The target was the MTTase N-terminal domain of ribosomal protein uS12 methylthiotransferase RimO from Thermoanaerobacter sp.

Target sequence: KNVGIISLGCHKNTIDSEKMLAILKEKGYNIVNDENKADILIINTCGFIEDAKRESIECIIEMGKLKKHRLKYLIATGCLSERYNKELLKELPELDAVIGTGDFHKIAEVIEKIEK

Starting nanobody (VHH), numbered sequentially along the chain: EVQLVESGGGLVQPGGSLRLSCAASGFTFNLYYMSWVRQAPGKGLEWIGRILLSIFIDYNPSLKSLVTISRDNSKNTLYLQMNSLRAEDTATYYCARAPVSGPSSGDDLDALDYWGQGTTVTVSS

Modelled complex:
């Protein structure tokens, strides 16, 4: 399965995204750079400032449109996801999972659960 | 097809309050910016504010203390609550929609792709 990731906002999110990709690569997932070729897409959100919150939400909405095509699962993670976990799942049905910043190491478990 | 229908306008006394509604149909309501815009008689369009989901609400700074924008996604309805109304608030009030992939500024009226017919508010003794 092809897994893509979009890292938004700060340098810390980039580092956390690299860690998640390493976990997924070790589990045998194929990492892609083109979201149009992804079966699973992770959006590593930022919520530190208002512009970053807006960018994160807009990205989730836009990438959710890909579920009409190849994309099967959309996952949000990062600090916006930490603060608004329940609200995001309620208001954005295109999201299949929301992972907080303390739980990014669980990314493979989360993907395995949604796939079953 | 996309439809936006405003209601709740009318005559109100200065100092009064009024709540406008905008019924939306023909699209996935919660995935778009919804905006309020007004036009006083003989004047240009004035952006009031916009809302995305229940999380992001942007207001025209000059009107921020006078209005509250909210939405009820279960009813596909956008609301504008106005308080302490003045004669200068007399206008036709429009709701309008914008995609999230459009221009980033809330006050860019050219980004609004569908407009309601408007509802008229008159503030007069």
């Amino acid at each position: 399965k092809n897994v893509g990731i979009i890292s938004l906002g700060c340098h810390k999110n980039t580092i956390d995204s690299e860690k998640m990709l390493a976990i997924l690569k070790e589990k045998g997932y194929n990492i892609v750079n083109d979201e149009n070729k992804a079966d699973i897409l992770i959006i590593n959100t930022c919520g530190f400032i208002e512009d970053a919150k807006r960018e994160s939400i807009e990205c989730i909405i836009e990438m959710g449109k890909l579920k009409k095509h190849r994309l099967k699962y959309l996952i949000a993670t990062g600090c916006l996801s930490e603060r608004y976990n329940k609200e995001l799942l309620k208001e954005l049905p295109e999201l299949d999972a929301v992972i907080g910043t303390g739980d990014f190491h669980k990314i493979a478990e989360v993907i395995e659960k949604i796939e079953k | 097809e996309v439809q936006l229908v405003e209601s709740g306008g009318g005559l109100v006394q200065p100092g009064g309050s009024l709540r406008l509604s905008c019924a939306a149909s023909g699209f996935t309501f919660n995935l778009y910016y919804m905006s309020w815009v007004r036009q006083a008689p003989g004047k240009g369009l004035e952006w009031i504010g916009r809302i995305l989901l229940s999380i992001f609400i942007d207001y025209n700074p000059s009107l921020k203390s006078l209005v509250t924008i909210s939405r009820d996604n279960s009813k596909n309805t956008l609301y504008l609550q106005m308080n302490s109304l003045r004669a200068e608030d007399t206008a036709t009030y429009y709701c309008a929609r914008a995609p999230v992939s459009g221009p980033s500024s809330g006050d860019d009226l050219d980004a609004l792709d569908y407009w309601g017919q408007g509802t008229t508010v008159t503030v007069s003794s």

All structures and binding outcomes described here were predicted by computation, and none was measured.

## Mutant 1: Y33P

The Y33P variant was predicted to bind far less avidly than the starting design, which remained the current lead. In the nanobody's CDR1, Y33 had hydrogen-bonded to R54 and E58 on a target helix. With proline, the complex could not be modelled reliably. Proline lacks the hydroxyl and also constrains the backbone, so either lost bonds or an altered local shape could have been responsible.

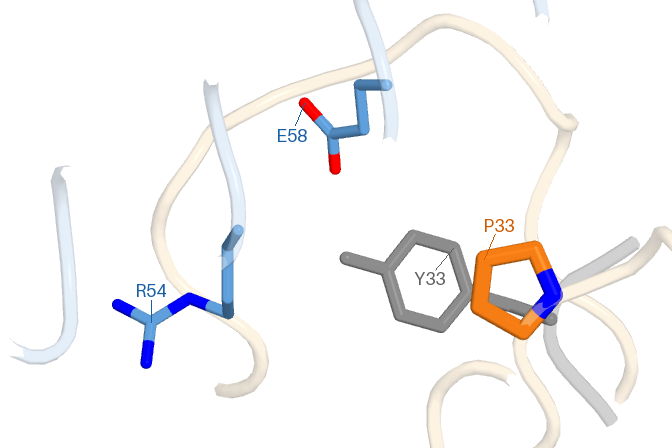
Y33P beside target R54 and E58, with the old side chain in gray, the new one in orange and target residues in blue. Here and below, any dashes link polar atoms that lie close in one sampled model; the text follows the consensus of the predictions, so the two can differ.

## Mutant 2: Y33K

Computed scoring placed Y33K far below the current lead. Lysine could in principle have paired with target E58, but no convincing binding arrangement emerged. Its positive charge may have been unwelcome beside target R54, whereas the neutral tyrosine hydroxyl could engage both residues.

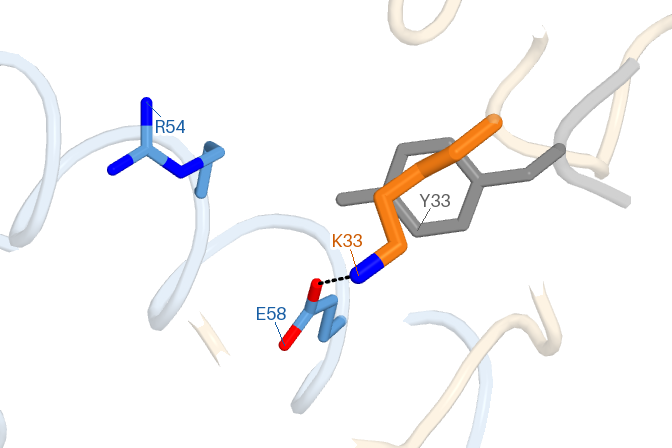
Y33K with target R54 and E58.

## Mutant 3: Y33N

Next came Y33N, which sharply worsened predicted binding. Asparagine is neutral and can form hydrogen bonds, yet the nanobody's placement became uncertain. The side chain was probably too short to reach target R54 and E58, suggesting that polarity alone could not replace tyrosine's length and ring.

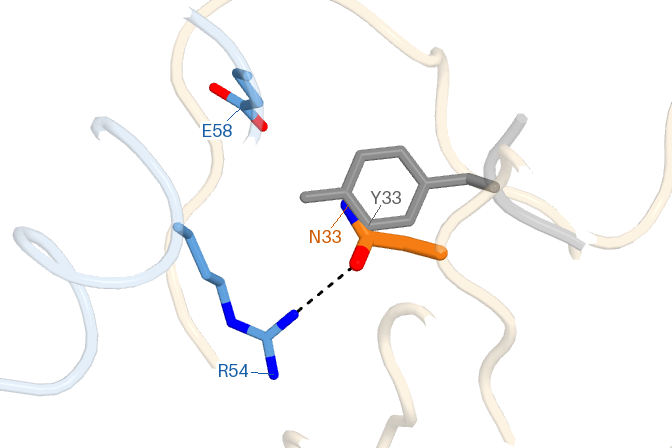
Y33N near target R54 and E58.

## Mutant 4: L52F

The L52F variant was expected to bind much less avidly than the current lead. L52, in CDR2, had rested against target I57 and I61, two hydrophobic residues one helical turn apart. Phenylalanine kept the nonpolar character but gave no dependable complex, perhaps because its broad ring did not fit the available space.

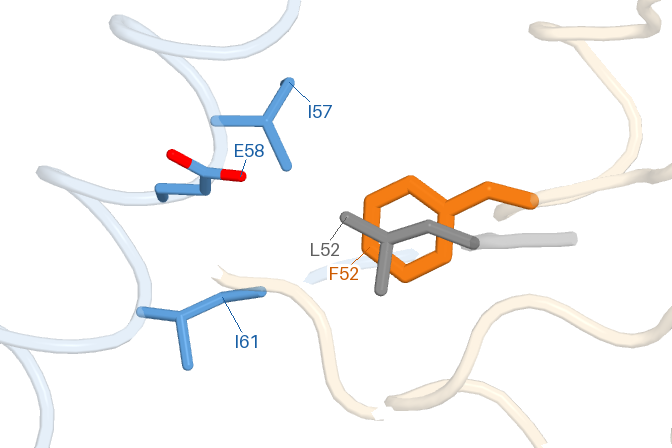
L52F alongside target I57, E58 and I61.

## Mutant 5: F56R

The prediction for F56R put it far below the current lead. F56 in CDR2 had lain against target K53, R54 and I57, and the mutant's position on the target was unresolved. Arginine would have brought positive charge close to two basic residues while covering the isoleucine poorly, a plausible double penalty.

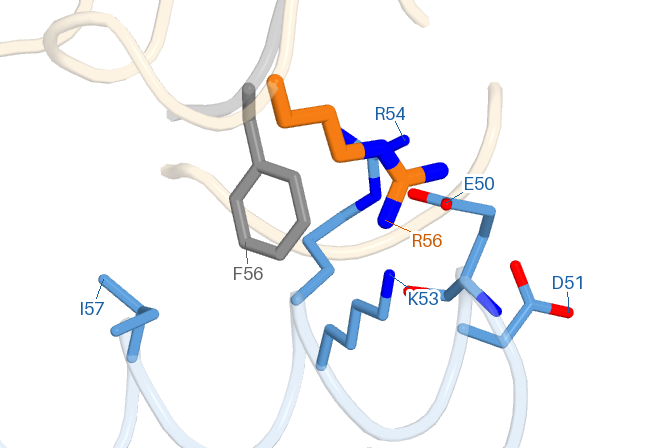
F56R laid onto the earlier design's pose, with target E50, D51, K53, R54 and I57.

## Mutant 6: N30D+R50S+L52K

The combination N30D+R50S+L52K greatly weakened modelled binding and yielded no trustworthy complex. N30 in CDR1 had hydrogen-bonded to the backbone of target E91, while R50 in CDR2 had sat near the like-charged target R54. Serine might have eased that repulsion, but aspartate would have put an acid near target E91, and lysine a charge against target I57 and I61. Because the substitutions came together, the loss could not be assigned to any one.

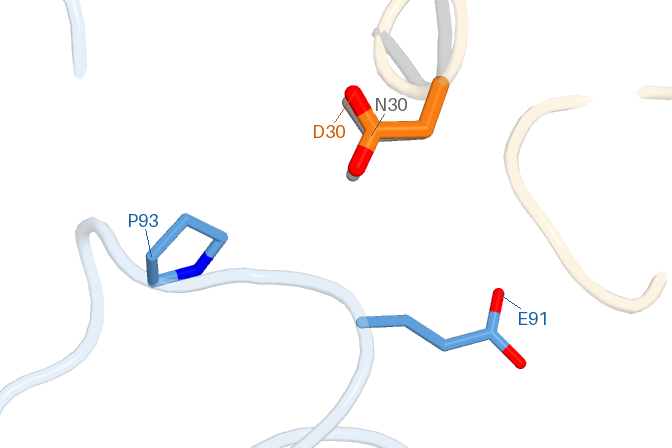
N30D laid onto the earlier design's pose, near target E91 and P93.

## Mutant 7: N30S+L31T+G102Y

The N30S+L31T+G102Y variant was predicted to bind far more avidly than the current lead, and all three substitutions were carried forward. In CDR1, S30 gave up the hydrogen bond to the target E91 backbone and only grazed target I61, while T31 packed against I61 as leucine had. At position 102 in CDR3, neither glycine nor tyrosine made a consistent target contact.

Elsewhere, nanobody Y33 gained packing against target E58, and nanobody I55 gained a backbone hydrogen bond to target K53 and packing against I57. Target R54 lost its hydrogen bond with nanobody Y33 and its salt bridge with nanobody D58. The interface may have settled into a better fit, but no single substitution could be credited.

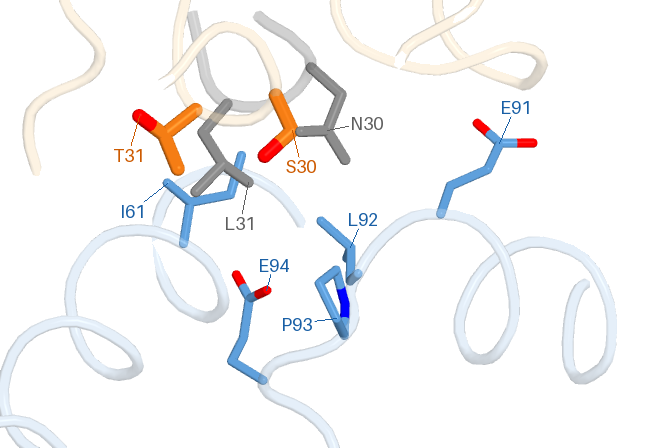
N30S and L31T with target I61, E91, L92, P93 and E94.

## Mutant 8: F56W

Computed scoring ranked F56W far beneath the current lead. Phenylalanine had fitted against target K53, R54 and I57, whereas tryptophan left the binding geometry in doubt. Both are aromatic, so the extra bulk of the double ring was the likelier problem.

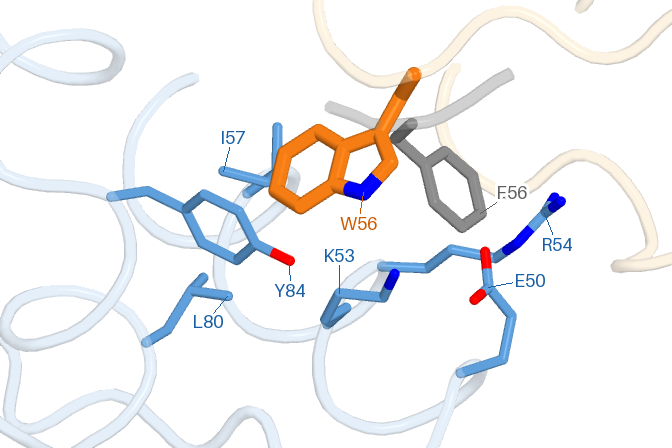
F56W among target E50, K53, R54, I57, L80 and Y84.

## Mutant 9: I55R

With I55R, predicted binding fell steeply. I55 in CDR2 had packed against target I57, Y84 and E87, with a backbone hydrogen bond to target K53. Although arginine might have paired with E87, no reliable arrangement was found. A long, charged side chain was probably a poor replacement for compact nonpolar packing.

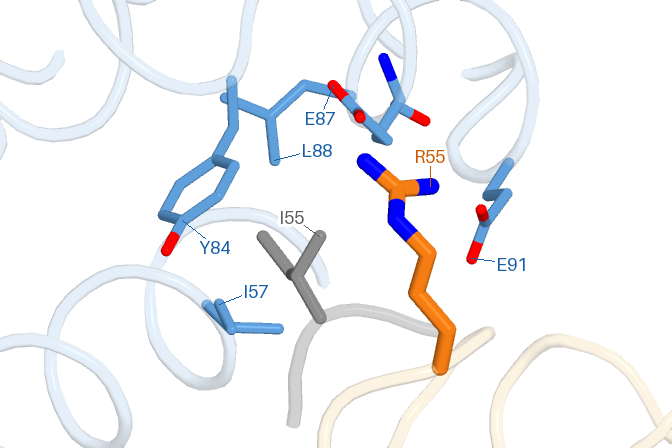
I55R laid onto the earlier design's pose, with target I57, Y84, E87, L88 and E91.

## Mutant 10: I55Y

The I55Y variant was expected to bind far less avidly than the current lead. Tyrosine offered an uncharged ring to target I57 and Y84, but the nanobody again could not be placed with confidence. Together with the arginine result, this suggested that the site had little room for larger side chains.

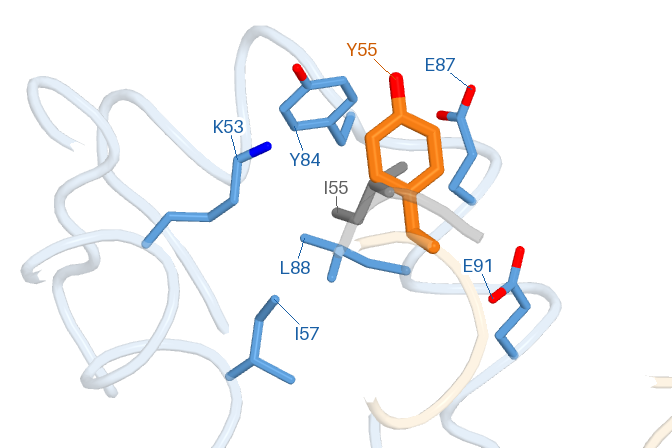
I55Y laid onto the earlier design's pose, with target K53, I57, Y84, E87, L88 and E91.

## Mutant 11: S101K

The prediction placed S101K above the current lead, and the substitution was kept. S101 in CDR3 had only brushed target E62, and lysine made similarly marginal contact with target E58 and E62. Its neighbour in the nanobody, Y102, gained packing against E58. Attraction to this acidic stretch may have helped seat the loop, although no salt bridge from K101 appeared.

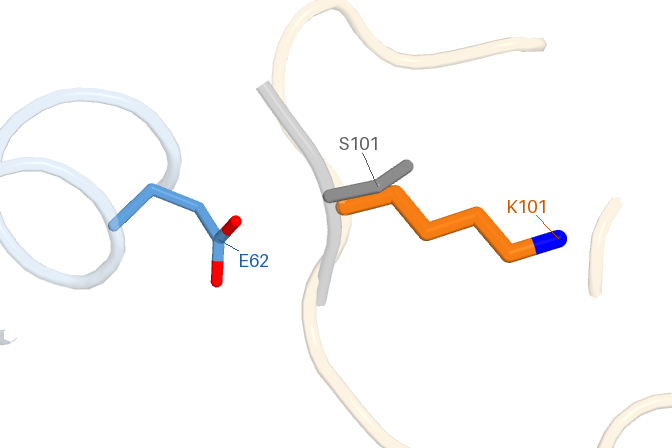
S101K near target E62.

## Mutant 12: Y102H

Then came Y102H, which worsened modelled binding. In the current lead, nanobody Y102 now lay against target L8, E55, E58, C59 and E62, whereas histidine held no persistent contact. The hydrogen bond from nanobody S104 to target E58 also disappeared, as did the close approach of nanobody R50 to target R54. The smaller, more polar ring presumably covered this surface too poorly to hold CDR3 in place.

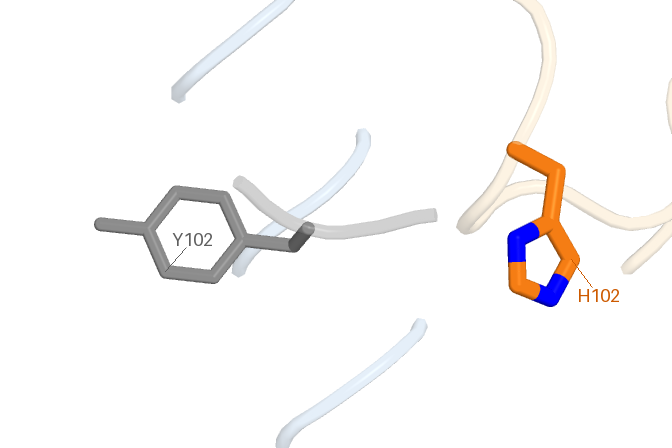
Y102H with the old binder laid onto the new pose, and no target residue close enough to be drawn.

## Mutant 13: L52I

The L52I variant was predicted to bind much less avidly than the current lead. Leucine's packing against target I57 and I61 gave way to an ill-defined complex. Isoleucine is the same size but branches nearer the backbone, so this result, alongside L52F, pointed to a strict shape requirement.

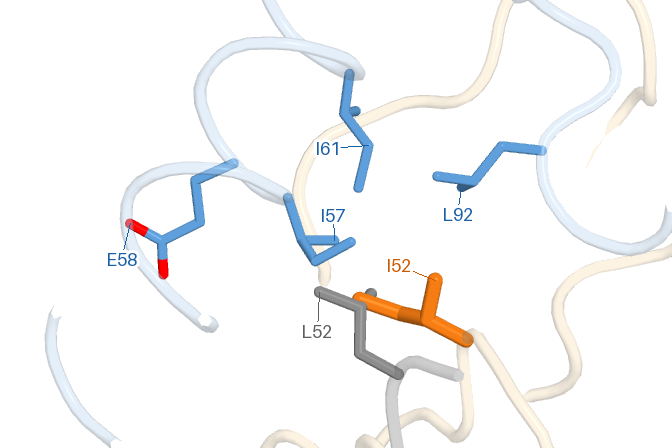
L52I beside target I57, E58, I61 and L92.

## Mutant 14: F56L

Computed scoring put F56L above the current lead, which it replaced. Leucine kept the packing against target R54 and I57 but gave up that against K53. Nanobody D58 regained its salt bridge with target R54, while also coming near the like-charged target E50. The smaller side chain may have allowed the salt bridge to form, outweighing that repulsion.

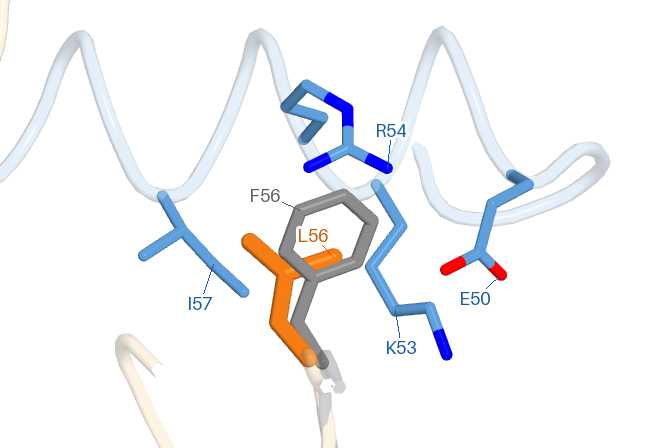
F56L with target E50, K53, R54 and I57.

## Mutant 15: L56K

L56K severely reduced predicted binding. Where leucine had packed against target R54 and I57, lysine produced no credible bound structure. As with arginine at this position, positive charge near target K53 and R54 and poorer hydrophobic packing were likely causes.

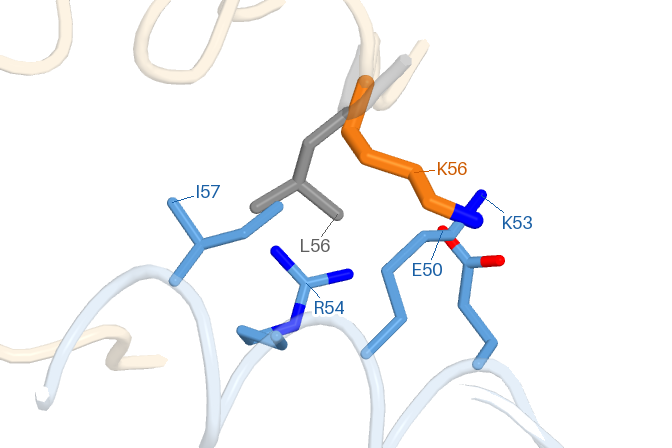
L56K laid onto the earlier design's pose, with target E50, K53, R54 and I57.

## What the predictions favored

The best design was mutant 14, which carried N30S+L31T+F56L+S101K+G102Y. Its interface was modelled with confidence, and its predicted binding was far better than that of the starting nanobody.

Final sequence: EVQLVESGGGLVQPGGSLRLSCAASGFTFSTYYMSWVRQAPGKGLEWIGRILLSILIDYNPSLKSLVTISRDNSKNTLYLQMNSLRAEDTATYYCARAPVKYPSSGDDLDALDYWGQGTTVTVSS

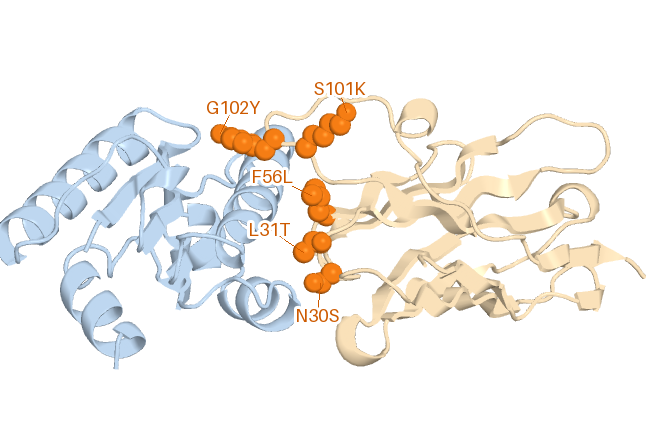
The whole final complex, with the target in pale blue, the nanobody in pale orange and side chains that differ from the start as orange spheres.

The predictions favored compact hydrophobic side chains around target I57 and I61, supplied mainly by CDR2: leucine at 52, isoleucine at 55 and leucine at 56. They also favored tyrosine at nanobody position 33, hydrogen-bonded to target E58, and at 102, spread over target L8, E55, E58, C59 and E62. Lysine suited position 101, near the acidic target E58 and E62. Nanobody S30 and T31 were supported only in combination with Y102.

Other nanobody residues contributed contacts but were never varied. L53 packed against target I57, E91 and L92, and V100 against target E58 and I61. S54 and framework N73 hydrogen-bonded to target E91, and D58 paired with target R54.

The predictions argued against replacing either interface tyrosine, changing the shape of leucine 52, or adding bulk at 52, 55 or 56. They also disfavored positive charge at 55 and 56, where the nanobody met hydrophobic target surface close to K53 and R54.